The starting design was a 74-residue helical minibinder set against Rof, a transcriptional antiterminator from Gammaproteobacteria incertae sedis.

Starting design: NPFFSPAETRRRFEKKMRRNGGMFRASVREGRLSLAEARRAFEAQVDVELLARIFGVSEEELLEAFVREVLRAN

Target: MSDDYTPIDCGLYSRFEVAIMHRCRLRLSWSDVTGTAHIDTVMPLDLETREGSEYLIAESSLGDAIRLRLDLITSFDPVDECIE

Computed backbone of the complex, before any changes:
């Protein structure tokens, strides 16, 4: 159950920043800390570092604010053509 | 950028480059990578042309910012 954060590479990190800068919705898959898989289309809002872990701050498809630890995100696809 | 002011765009750029340089700082300081190797690794991971365009900087400025952050003393 120990859940140490592993920093993601610079390429993946910059893809999130680009999506935020372009207001580009993302289809994300992630595992929560209990191991349950999730898929949602989110609006990425910001990147936050807190206590040594890095998070994507996003708005869920239901309008809720969510905080997703970057190393638990398993796939990510832009759904808008705002990133070339 | 039509969604962020020039000041906010600059702040995000600087935050991003601080994070990117920080990923290599210990390895370079401890001699596990040369600075040139760190720069090449960064360039292999990141679409420098796209990133520079998004943040309104030149590719040269982006890579110089990366190097500056890798070498930052704190």
């Amino acid at each position: 159950m120990s859940d140490d954060y592993t920093p993601i590479d610079c390429g993946l990190y910059s893809r999130f920043e680009v999506a935020i800068m372009h207001r580009c919705r993302l289809r994300l898959s992630w595992s929560d800390v209990t191991g349950t898989a999730h898929i949602d289309t989110v609006m990425p809002l910001d990147l936050e570092t807190r206590e040594g872990s890095e998070y994507l701050i996003a708005e869920s498809s239901l309008g809720d604010a969510i905080r997703l630890r970057l190393d638990l995100i398993t796939s990510f696809d832009p759904v808008d053509e705002c990133i070339e | 950028n039509p969604f962020f002011s020039p000041a906010e765009t600059r702040r995000r750029f600087e935050k991003k480059m601080r994070r990117n340089g920080g990923m290599f700082r210990a390895s370079v300081r401890e001699g596990r990578l040369s600075l040139a190797e760190a720069r090449r690794a960064f360039e292999a991971q990141v679409d420098v042309e796209l990133l520079a365009r998004i943040f309104g900087v030149s590719e040269e400025e982006l890579l110089e910012a990366f190097v500056r952050e890798v070498l930052r003393a704190n």

The binder sat along a target helix that presented C10, Y13, S14, E17, V18 and M21. Its first two helices gathered around target C10, while its N-terminal loop and helix 3 surrounded target M21. Basic side chains on binder helix 1 reached target E17, D46 and E54. All structures and binding effects here were inferred by computation, not observed. Each step was made on the best design so far, called the reference.

## Step 1: N1V and R19I

Relative to the reference, N1V with R19I was predicted to bind far worse. Binder N1 had hydrogen-bonded to the backbone of target M21. R19, on helix 1, had bonded to the target's I8 backbone, lain against Y13 and formed a salt bridge with E54. Isoleucine can supply neither polar interaction, a plausible cause, but the variant could not be placed reliably and the two substitutions were not separated.

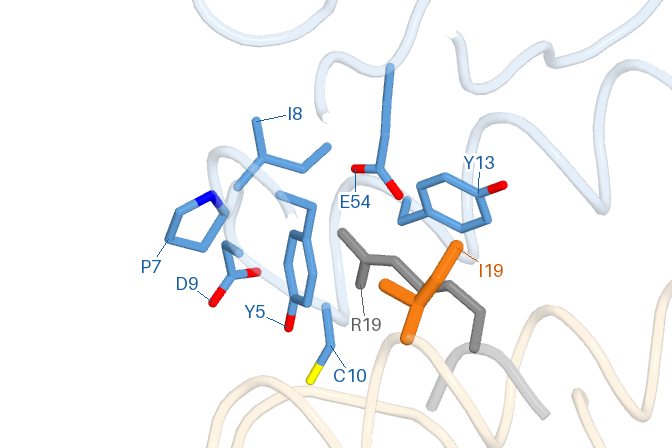
R19I, with the old side chain gray, the new one orange and target residues including I8, Y13 and E54 blue. Only one of the repeated predictions is pictured each time, with dashes for its possible hydrogen bonds; the text counts only contacts that most of the models share.

## Step 2: M23R

Predicted affinity was compromised by M23R. The helix 1 methionine had rested against target P7 and C10, and no dependable pose emerged with arginine. A charged group was probably a poor match for that small nonpolar patch.

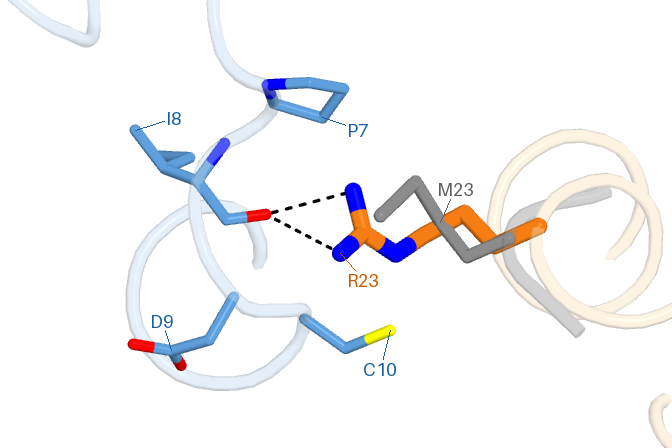
M23R beside target P7, I8, D9 and C10.

## Step 3: F3Y and I54V

The variant with F3Y and I54V was modelled as a far better binder and became the reference. In the N-terminal loop, Y3 lay against target H22 and R23 as phenylalanine had. On helix 3, V54 kept isoleucine's contacts with target V18, M21 and H22, while binder N1 lost its packing against target M21.

A hydroxyl may suit the polar surroundings of position 3, and a smaller residue at 54 may seat more easily. The nearly unchanged contacts did not explain so large a gain, however, or reveal which substitution produced it.

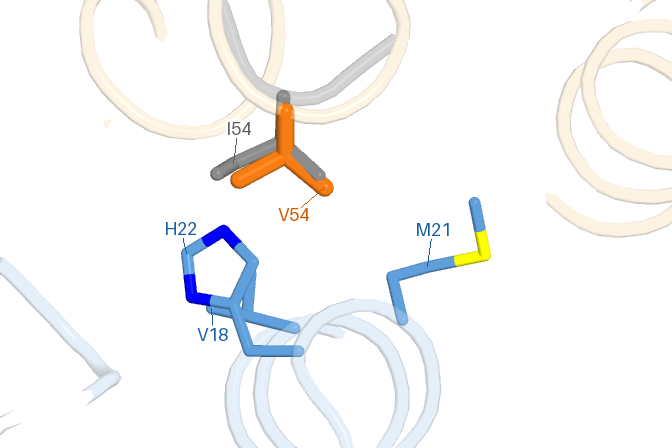
I54V beside target V18, M21 and H22.

## Step 4: R19E

The computed effect of R19E on affinity was strongly detrimental. Arginine had engaged target I8, Y13 and E54, whereas the glutamate variant found no convincing placement. Glutamate cannot donate the backbone hydrogen bond and would face a like charge at E54. This suggested that losing R19 could also account for step 1.

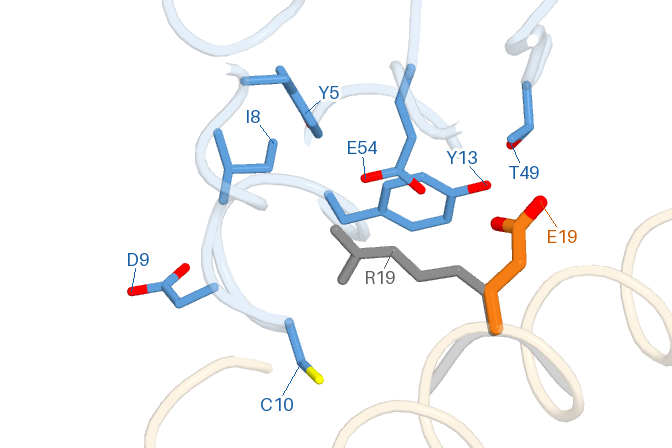
R19E laid onto the earlier design's pose, near target I8, Y13 and E54.

## Step 5: N20Q

The binder with N20Q was a stronger predicted hit and was carried forward. On helix 1, asparagine had simply touched target C10. Glutamine, longer by a methylene, kept that contact and hydrogen-bonded to the target's C10 backbone and S14.

Elsewhere, binder F24 and Q45 gained packing against target C10, and binder L50 against target V18. Binder R12 lost its salt bridge to E17, and K16 its packing against S14. The added reach seemed to improve the fit around C10.

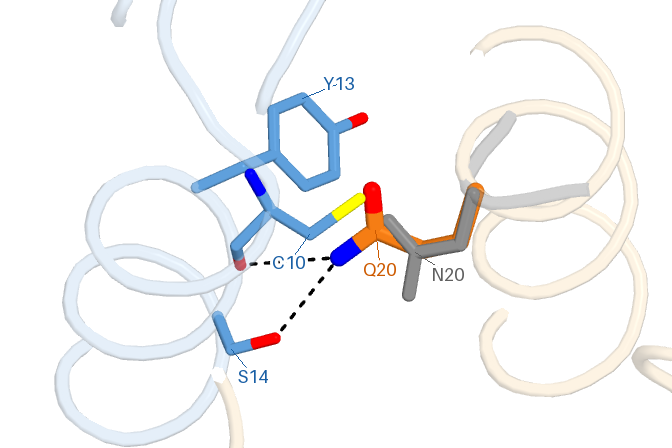
N20Q beside target C10, Y13 and S14.

## Step 6: K15R

Relative to the reference, K15R was expected to bind about the same, and it was not kept. Lysine and arginine at this helix 1 position both formed a salt bridge with target D46 and bonded to the L47 backbone. Either cation apparently sufficed.

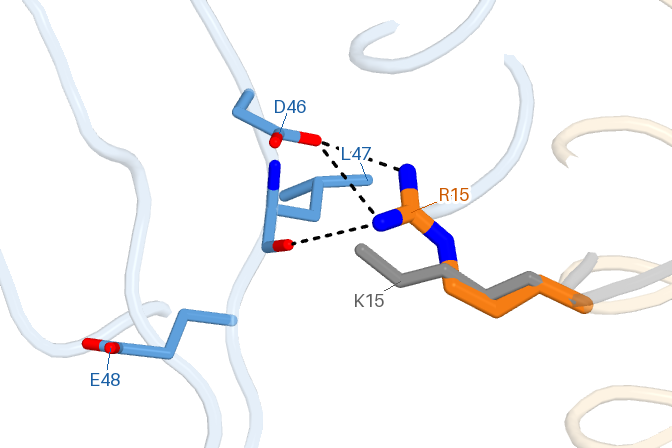
K15R beside target D46, L47 and E48.

## Step 7: Q20M

Predicted affinity was essentially unaltered by Q20M, so Q20 stayed. Methionine gave up the hydrogen bonds to target C10 and S14 but lay against C10 and Y13. Among other shifts, binder R12 regained its bridge to target E17, while K15 lost its hold on target D46 and L47. Reach may have mattered more than hydrogen bonding at position 20, although these exchanges blurred the comparison.

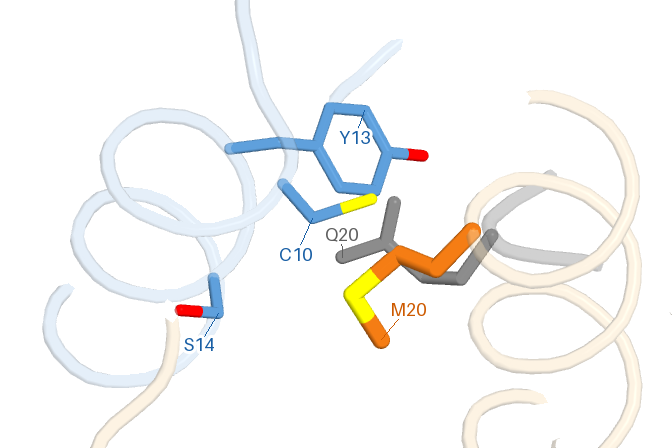
Q20M beside target C10, Y13 and S14.

## Step 8: K15R and Q45S

The variant with K15R and Q45S was modelled as about as good a binder as the reference, which stood. R15 again preserved the interactions with target D46 and L47. On helix 2, Q45 had touched target C10 and bonded to its backbone, whereas the short serine only grazed C10 and G11. That hydrogen bond therefore looked dispensable.

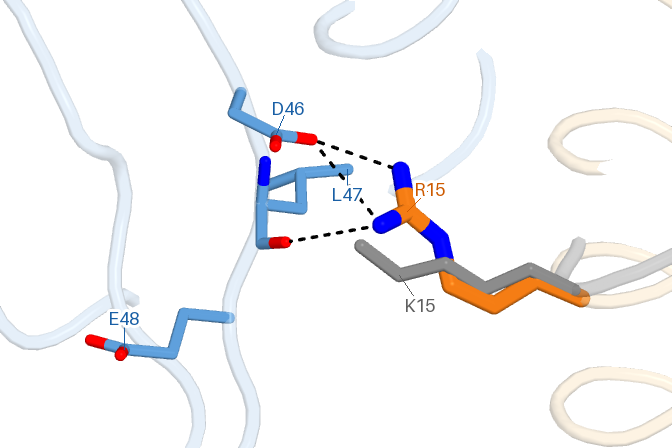
K15R near target D46, L47 and E48.

## Step 9: R12D and F42L

Together, R12D and F42L were strongly detrimental to computed affinity. R12, on helix 1, had lain against target M21 and paired with D46, and F42, on helix 2, had contacted target C10. The variant had no trustworthy pose. Aspartate near the target's E17 and D46 would probably be repelled, but a cost from losing the aromatic ring could not be excluded.

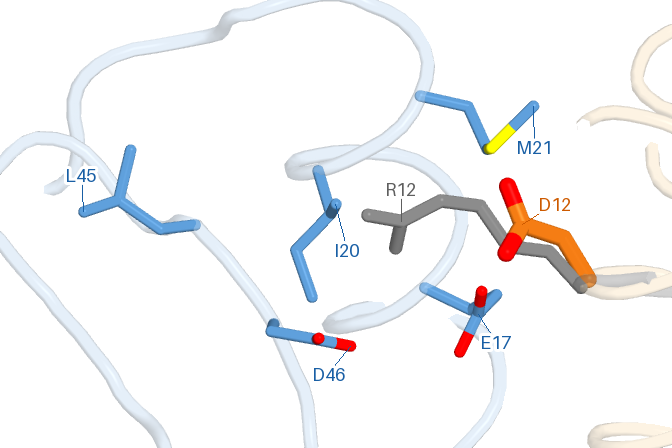
R12D laid onto the earlier design's pose, near target E17, M21 and D46.

## Step 10: T9I

The binder with T9I was a comparable hit in the predictions and was not adopted. Threonine and isoleucine on helix 1 both touched target M21, so the extra hydrophobicity found no new partner.

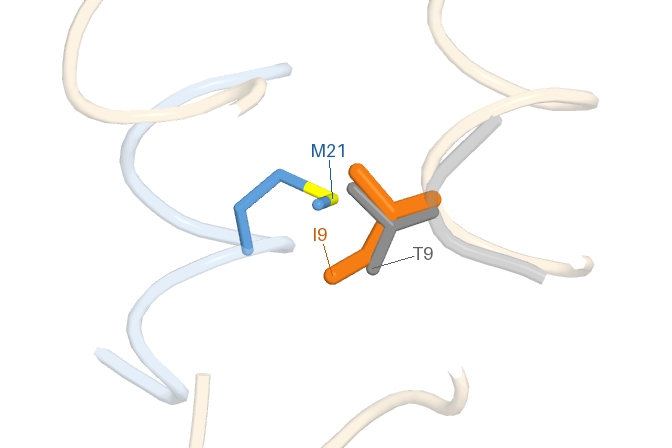
T9I beside target M21.

## Step 11: F24I

Relative to the reference, F24I was predicted to bind far worse. The helix 1 phenylalanine had contacted target C10, and the isoleucine variant could not be positioned with confidence. That modest contact hardly explained the size of the loss. The ring may also have supported the binder's own helices in a way that a smaller, beta-branched side chain could not.

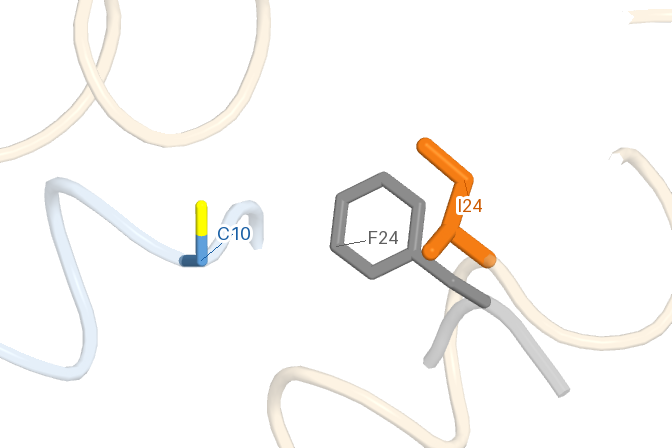
F24I beside target C10.

## Step 12: Y3E and Q45H

Modelled affinity was severely compromised by Y3E with Q45H. Y3 had rested on target H22 and R23, and Q45 had bonded to the target's C10 backbone. No reliable pose showed what replaced these contacts. The earlier tolerance of serine at 45 cast suspicion on the lost ring at 3, though a rigid histidine might also have crowded C10.

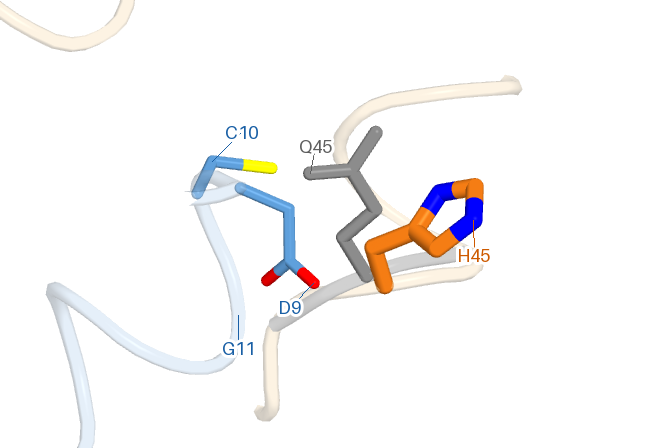
Q45H beside target D9, C10 and G11.

## Step 13: L51M

The L51M variant was computed to be about as good a binder as the reference, and leucine stayed. On helix 3, methionine kept the contact with target S14 and added V18. Binder L50 meanwhile lost contact with V18, and F24 with C10, so packing seemed merely to have been redistributed.

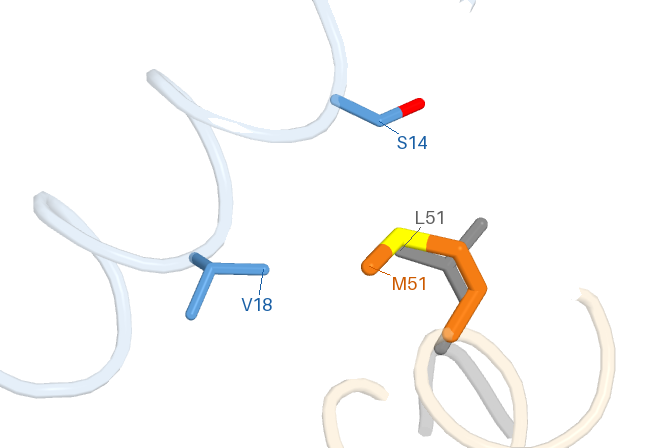
L51M beside target S14 and V18.

## Step 14: P6E and Q20N

The expected effect of P6E with Q20N on affinity was detrimental. Position 6, early in helix 1, made no persistent target contact with either side chain. Asparagine at 20 still touched target C10 but lost the hydrogen bonds to its backbone and to S14, and binder F24 lost contact with C10. This mirrored step 5 and pointed to the shorter side chain, without clearing P6E.

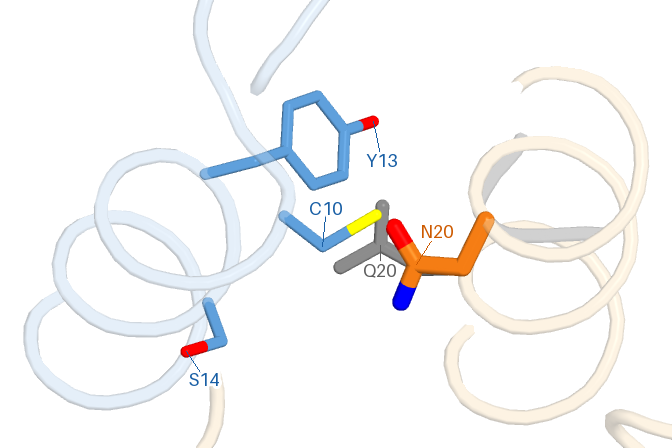
Q20N beside target C10, Y13 and S14.

## Step 15: K16F

The binder with K16F was a stronger predicted hit and became the reference. The helix 1 lysine had hydrogen-bonded to target S14 and touched E17, whereas phenylalanine spread across Y13, S14 and E17. Binder R12 recovered its salt bridge to target E17 while leaving M21, and Q20 lost its bond to target S14. Covering this helix face with a ring was apparently worth more than the hydrogen bonds surrendered.

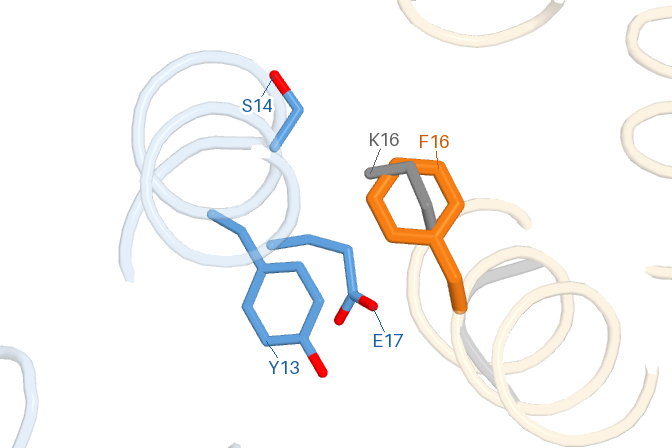
K16F beside target Y13, S14 and E17.

## Step 16: V54A

Relative to the reference, V54A was predicted to bind about the same, and valine was retained. Valine had contacted target V18, M21 and H22, while alanine only brushed the latter two. Binder Q45 gained a bond to the target's G11 backbone. Bulk at 54 seemed to contribute little.

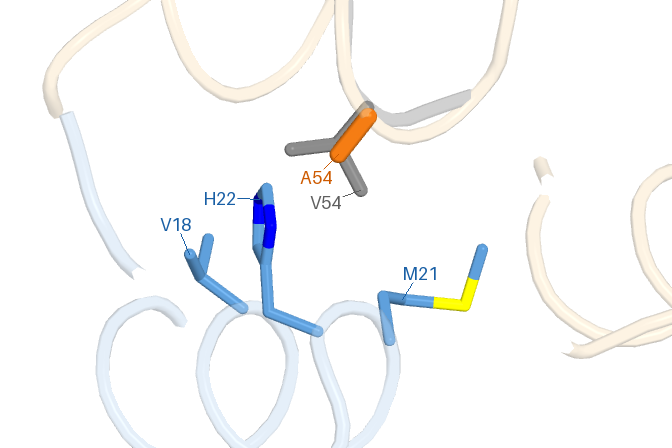
V54A beside target V18, M21 and H22.

## Step 17: R11E and Q45E

Computed affinity was essentially unaltered by R11E with Q45E, and neither was kept. Position 11, on helix 1, had no lasting target contact before or after. E45 lost the bond to the target's C10 backbone and sat against D9, C10 and G11, while binder R12 regained contact with target M21. The broader packing may have offset the like charge of D9.

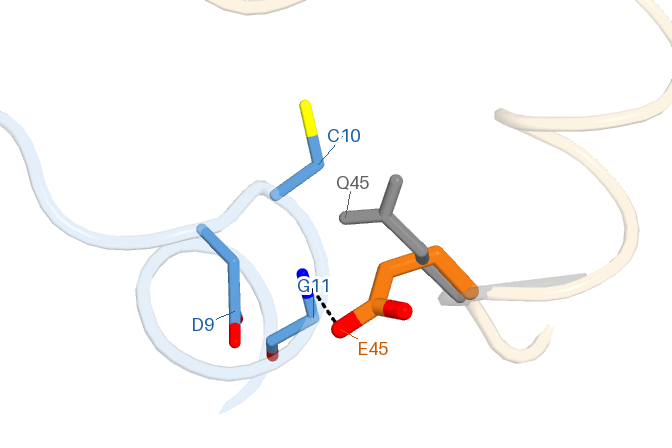
Q45E beside target D9, C10 and G11.

## Step 18: L51F

The L51F variant was modelled as a binder on a par with the reference and was not adopted. Leucine had touched target S14, and the ring extended to E17 and V18 as well. However, binder L50 and V54 lost contact with V18, and F42 with C10. As with methionine, a larger residue here appeared to gain contacts at the expense of others.

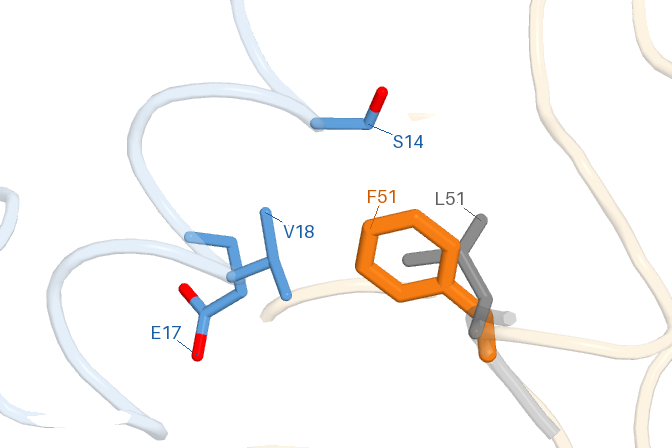
L51F beside target S14, E17 and V18.

## The resulting design

The best design was the one from step 15, carrying F3Y, K16F, N20Q and I54V. It was predicted to bind far better than the start, with a confidently modelled interface.

Final sequence: NPYFSPAETRRRFEKFMRRQGGMFRASVREGRLSLAEARRAFEAQVDVELLARVFGVSEEELLEAFVREVLRAN

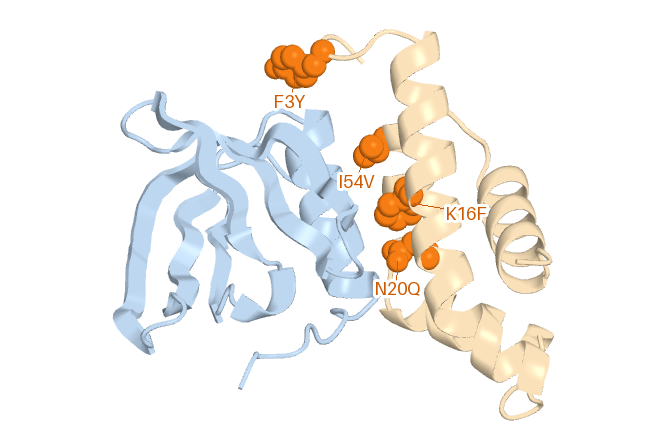
The whole final complex, with the target pale blue, the binder pale orange and side chains that differ from the start as orange spheres.

## What Rof wanted from a binder

The predictions favored an interface built on binder helix 1. They preferred arginine at 19 for target I8, Y13 and E54, and phenylalanine at 16 across target Y13, S14 and E17. Around target C10, they favored glutamine or methionine at 20 over the shorter asparagine, with methionine at 23 and phenylalanine at 24. Lysine or arginine at 15 suited target D46, and R12 and F42 looked worth preserving, though they were tested only together.

Near target M21 and H22, the predictions favored Y3 combined with V54, and alanine served about as well at 54. Larger side chains at 9 and 51 brought no predicted gain, and position 45 accepted serine or glutamate in paired substitutions. The clearest things to avoid were an acid at 19, arginine at 23 and isoleucine at 24. Acids at 3 and 12 were also suspect, although each appeared only alongside another substitution.